# Reading the interface between a minibinder and HxlR

The binder covered a largely helical surface of HxlR, an HTH-type transcriptional activator from Amycolatopsis. This surface combined nonpolar and aromatic side chains with charged groups at either end, and the 64-residue minibinder lay across it as two helices. All structures and binding outcomes here were computed, not measured.

Target sequence: MGSEQATVDAVAYEIFHGVSGKWALPVMNLLGEGTLRFNELHAAAEGISHKMLTQTLRGLERDGVVRRLVHPTVPPRVDYSLTEAGQALRGTINGLCGWTRRYLEQIEAARTRFG

Starting binder: PSKRIIKILKRMEEELKPIKKELAREIESDDENSEILKIALEDLEEFLEELEEFIKIFEKQDNQ

Each round mutated the baseline, meaning the best design up to that point, and was judged against it.

## Helix 2 along the target's W99 and A88

Round 1 changed A to L at position 40 and L to F at position 44. The binder's A40 had rested on the target's Y103 and made a backbone hydrogen bond to its W99, which L44 also touched. The pair was predicted to weaken binding. No reliable pose emerged, so crowding by the larger side chains was only a possibility.

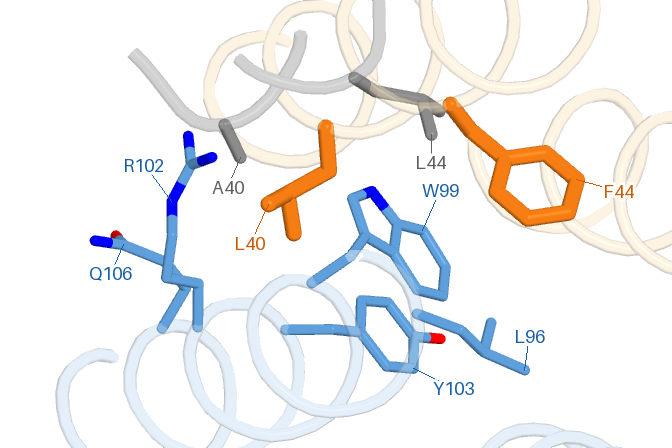
A to L at position 40 and L to F at position 44 near the target's W99 and Y103, with old side chains gray, new ones orange and target residues blue. Throughout, dashed lines are the polar contacts of just the one model drawn; some don't hold up in repeat predictions, and the text doesn't count them.

Round 2 combined A to F at position 40, beside the same aromatic residues, with F to L at position 58, which had touched the target's A85. The combination was computed to be unfavorable for binding. Again the binder could not be placed with confidence, and the two effects could not be separated.

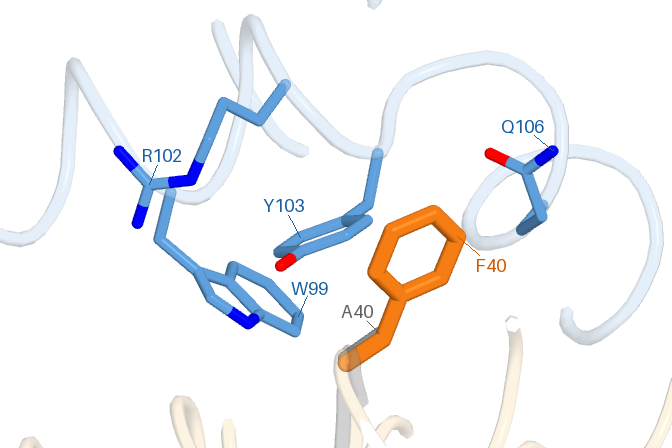
A to F at position 40, laid onto the earlier design's pose, near the target's W99, R102 and Y103.

Round 3 made one mutation, F to H at position 54, where the ring had leaned on the target's A88. Swapping in histidine left a binder predicted to be about equally good. Histidine kept that contact, suggesting that one flat ring served much like the other.

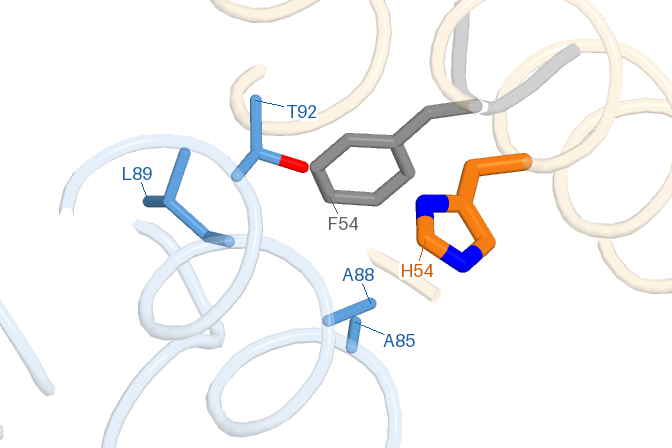
F to H at position 54, with the target's A85, A88, L89 and T92.

Round 4 tested A to L at position 40 alone, replacing the methyl group next to the target's W99 and Y103. This mutation weakened predicted binding, and the pose was again uncertain. Every variant enlarging this residue had fared poorly, so the helix probably approached the target's rings too closely to admit a bulky side chain.

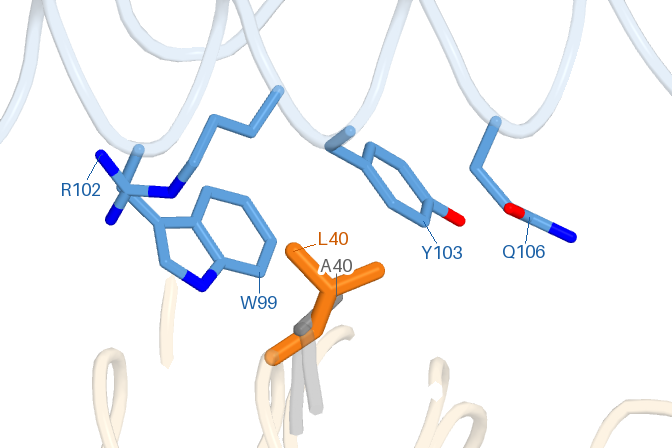
A to L at position 40, with the target's W99, R102, Y103 and Q106.

Round 5 changed F to L at position 54, whose only partner had been the target's A88. The mutation was predicted to be highly favorable, and it entered the baseline. Leucine reached the target's A88, L89 and T92, while the binder's E50 gained a hydrogen bond to T92 and its I57 met A85. A branched aliphatic side chain apparently nestled against this helix better than either ring.

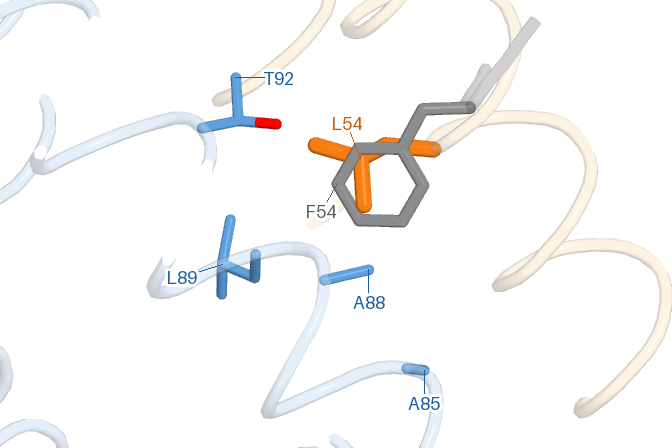
F to L at position 54, with the target's A88, L89 and T92.

## Helix 1 and the target's central face

Round 6 paired I to F at position 5 with E to V at position 15. The isoleucine had contacted the target's D63, V65 and L89, and the glutamate its V11 and I15. Swapping these in gave a far weaker binder in the prediction. The pose moved, with phenylalanine against the target's A85 and L89 and valine against its E14. The ring may have been too bulky, but either mutation could have been responsible.

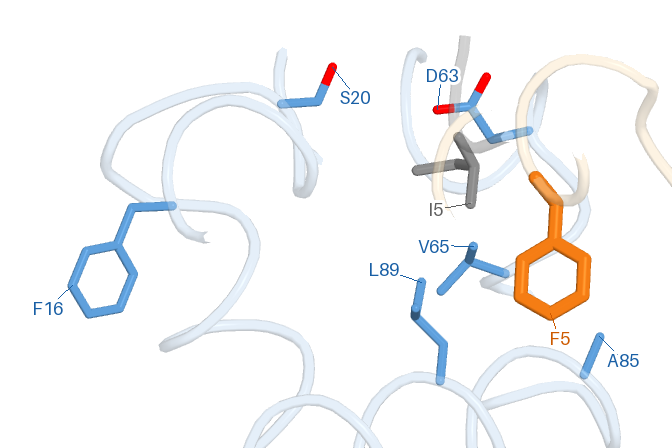
I to F at position 5, with the target's D63, V65, A85 and L89.

Round 7 changed R to N at position 4 and R to Q at position 11. The binder's R4 had formed a salt bridge with the target's D63 and a hydrogen bond to its V19 backbone, while R11 lay on the target's I15. The pair left predicted binding roughly as it was. Asparagine only grazed the target's R62 and D63, and glutamine found no lasting partner, so neither arginine seemed essential.

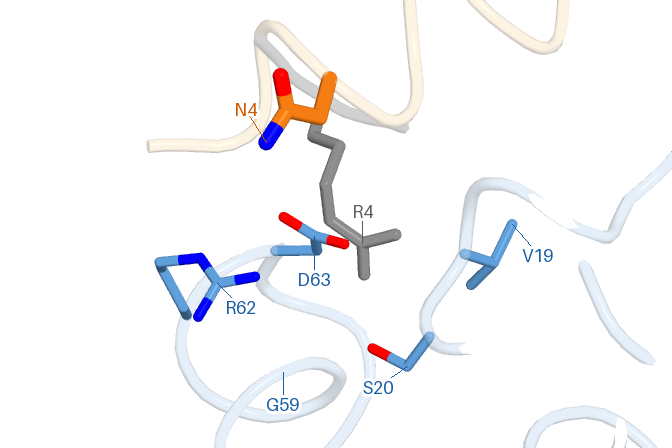
R to N at position 4, with the target's V19, R62 and D63.

Round 8 introduced M to A at position 12, F to I at position 47 and Q to L at position 61. The methionine had touched the target's A12 and I93, the phenylalanine its G95, L96 and W99, and the glutamine had hydrogen-bonded to its G64 backbone. The set was computed to be about neutral. Alanine met the target's I15, isoleucine retained L96 and W99, and leucine brushed A85. Smaller nonpolar residues seemed tolerable, although opposing effects could have cancelled.

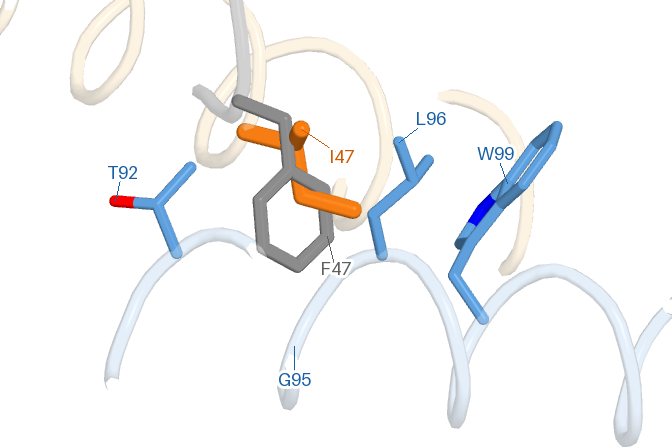
F to I at position 47, with the target's G95, L96 and W99.

## Polar contacts and their neighbors

Round 9 changed P to S at position 1 and D to E at position 43. The proline had scarcely reached the target's R62 and D63; the aspartate had touched its W99 and hydrogen-bonded to Y103. Swapping in both made a stronger predicted binder, which became the baseline. Serine formed a backbone-to-backbone hydrogen bond with the target's R62. Glutamate kept the earlier contacts, packed on Y103 and added a salt bridge to R102, plausibly through its extra methylene. Either mutation could have supplied the gain.

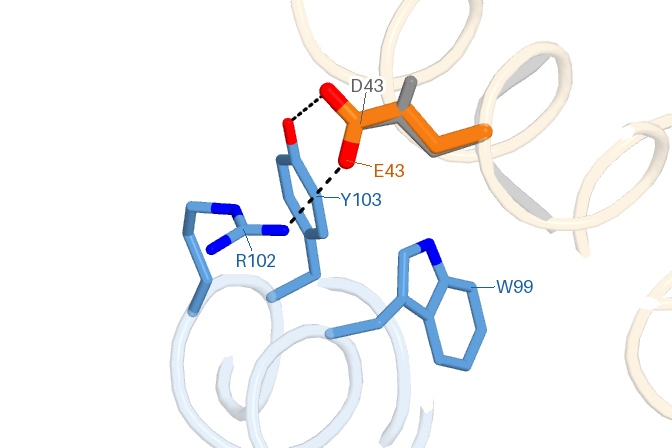
D to E at position 43, with the target's W99, R102 and Y103.

Round 10 changed R to L at position 4, where arginine had packed and hydrogen-bonded against the target's V19 and paired with its D63. This mutation weakened modelled binding. Leucine kept only the packing on V19. Since asparagine had been tolerated in round 7, the likelier problem was a purely nonpolar group near the charged D63, rather than loss of the salt bridge alone.

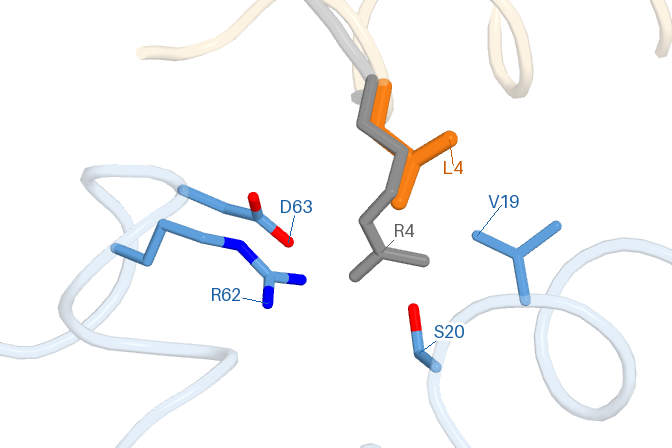
R to L at position 4, with the target's V19, S20 and D63.

Round 11 changed E to Q at position 50, a hydrogen-bond partner of the target's T92. The mutation was predicted to be essentially neutral. Glutamine preserved the bond, suggesting that the threonine hydroxyl had no need for a charged partner.

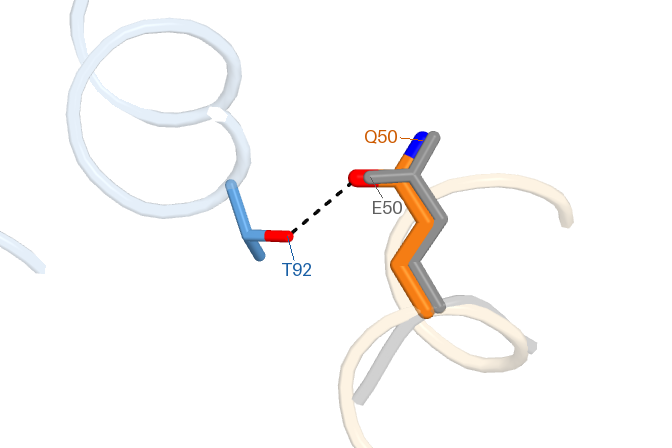
E to Q at position 50, with the target's T92.

Round 12 changed L to H at position 9, which had only skimmed the target's L89. Swapping in histidine left a much weaker binder by prediction. It packed against the target's L89 and T92 and hydrogen-bonded to T92, but the pose shifted, and the binder's S1, S2 and R4 lost hydrogen bonds to the backbone of the target's R62, D63 and V19. Accommodating the polar ring apparently cost more than its new contacts repaid.

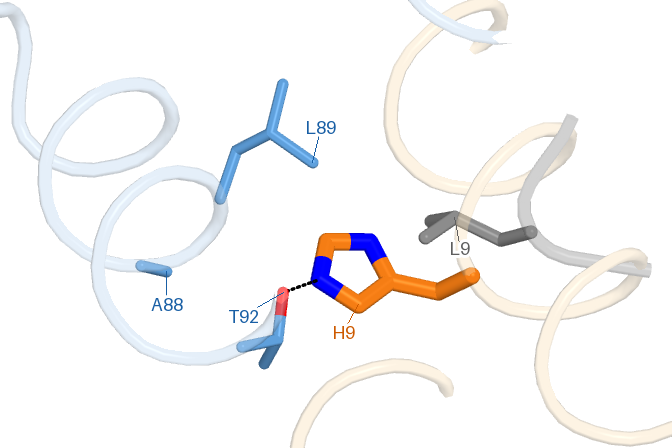
L to H at position 9, with the target's A88, L89 and T92.

## The target's F114 end and the patch around V65

Round 13 combined E to Y at position 26 with F to M at position 58. The glutamate had lain on the target's A110 and F114 and formed a salt bridge with R113; the phenylalanine had covered its V65, A85 and L89. Together the mutations weakened predicted binding. In a shifted pose, tyrosine touched the target's A110, R111 and F114 without the salt bridge, and methionine retained only A85. Either loss might have mattered.

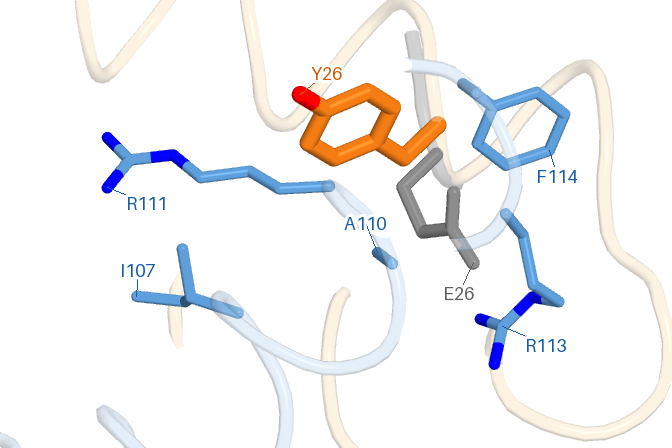
E to Y at position 26, with the target's A110, R111, R113 and F114.

Round 14 made I to V at position 8, R to M at position 25 and Q to L at position 61. The old residues had contacted, respectively, the target's F16 and V19, its F114, and its G64 backbone. The trio was computed to be favorable and was carried forward. Valine and methionine kept the same partners, leucine lightly touched the target's G64 and A85, and the binder's E22 gained packing on A110 and F114. Methionine may have suited the aromatic F114, but no mutation was isolated, and the one at position 61 had also appeared in a neutral set.

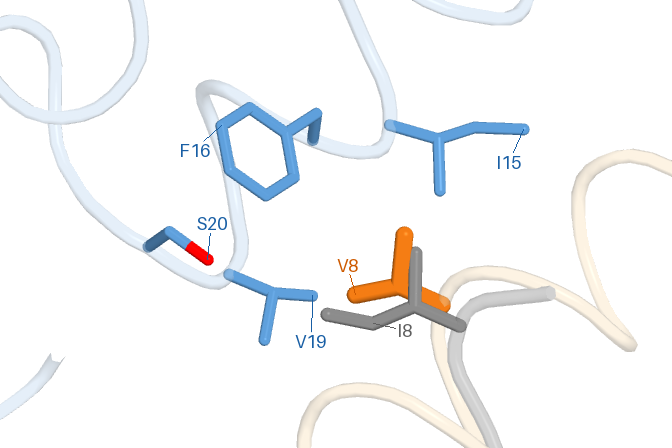
I to V at position 8, with the target's I15, F16 and V19.

Round 15 changed F to V at position 58, replacing the ring that spanned the target's V65, A85 and L89. Swapping in valine produced a far weaker predicted binder. It made only glancing contact with A85 and was probably too short to fill this nonpolar patch. The earlier leucine and methionine variants agreed with that reading, though both carried a second mutation.

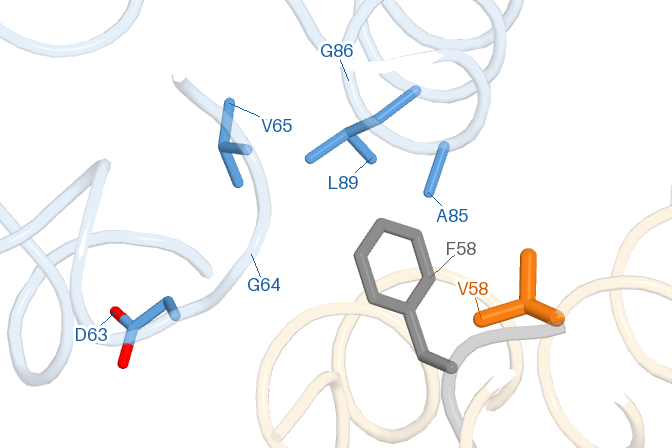
F to V at position 58, with the target's V65, A85 and L89.

## The binder's N terminus and the surface around the target's L96 and Y103

Round 16 changed S to Y at position 1, S to K at position 2 and I to Y at position 36. The serines had hydrogen-bonded to the backbone of the target's R62 and D63, and the isoleucine had rested on its Y103 and Q106. The set weakened computed binding. Residues 1 and 2 now merely packed against their partners, while the binder's Y36 kept its contacts and hydrogen-bonded to the target's R102 backbone. Losing the terminal bonds may have outweighed that addition.

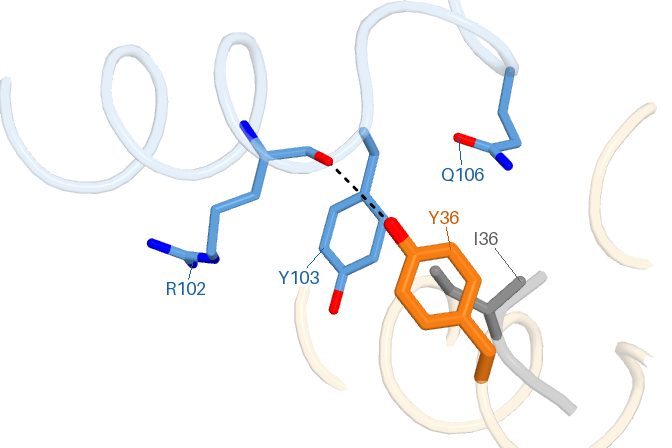
I to Y at position 36, with the target's R102, Y103 and Q106.

Round 17 changed L to W at position 16, which had touched the target's L96. The mutation was predicted to be unfavorable. Tryptophan reached the target's V11, A12, L96 and W99 and hydrogen-bonded to T100, but the binder's M12 lost the target's A12, and its E22 lost A110 and F114. The large indole perhaps disturbed packing elsewhere along helix 1.

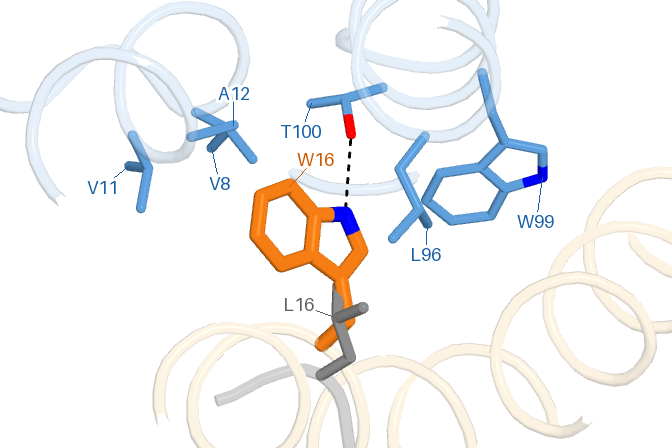
L to W at position 16, with the target's V11, A12, L96, W99 and T100.

Round 18 changed I to V at position 36, next to the target's Y103 and Q106. Swapping in valine left predicted binding about the same, and the baseline stayed. Valine retained only Y103, suggesting that the contact with Q106 contributed little.

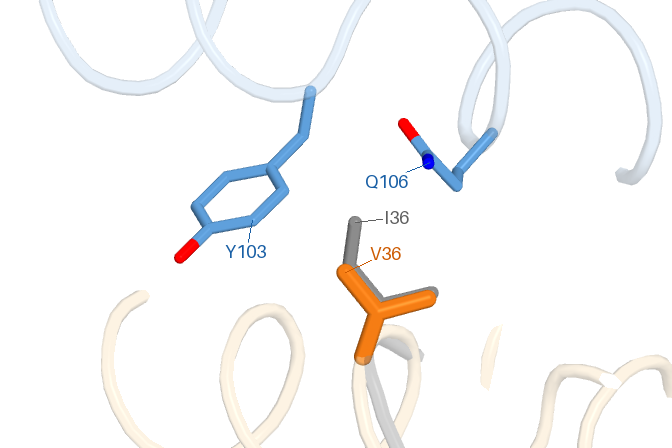
I to V at position 36, with the target's Y103 and Q106.

## What the target wanted from a binder

The best design came from round 14. It carried F to L at position 54, P to S at position 1, D to E at position 43, I to V at position 8, R to M at position 25 and Q to L at position 61. Its interface was modelled with confidence, and its predicted binding was far better than at the start.

Final binder: SSKRIIKVLKRMEEELKPIKKELAMEIESDDENSEILKIALEELEEFLEELEELIKIFEKLDNQ

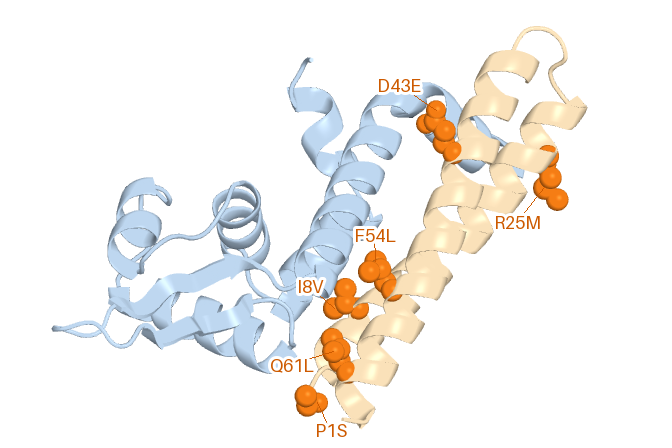
The final complex, with the target pale blue, the binder pale orange and side chains that differ from the start as orange spheres.

The predictions favored nonpolar side chains of well-matched size, most clearly on helix 2: leucine at position 54 against the target's A88, L89 and T92, phenylalanine at 58 over its V65, A85 and L89, and a small alanine at 40 beside its W99 and Y103. On helix 1, they favored keeping leucine at positions 9 and 16 and, less certainly, isoleucine at 5.

Among polar contacts, the predictions favored a polar residue at position 4 near the target's D63, and accepted glutamate or glutamine at 50 opposite its T92. Serines at 1 and 2, glutamate at 43 facing the target's R102 and glutamate at 26 facing its R113 were supported only by combined mutations.

The substitutions to avoid were bulky residues at position 40, tryptophan at 16, histidine at 9, leucine at 4 and a short side chain at 58. Extra local contacts did not ensure better predicted binding when the rest of the interface lost its fit.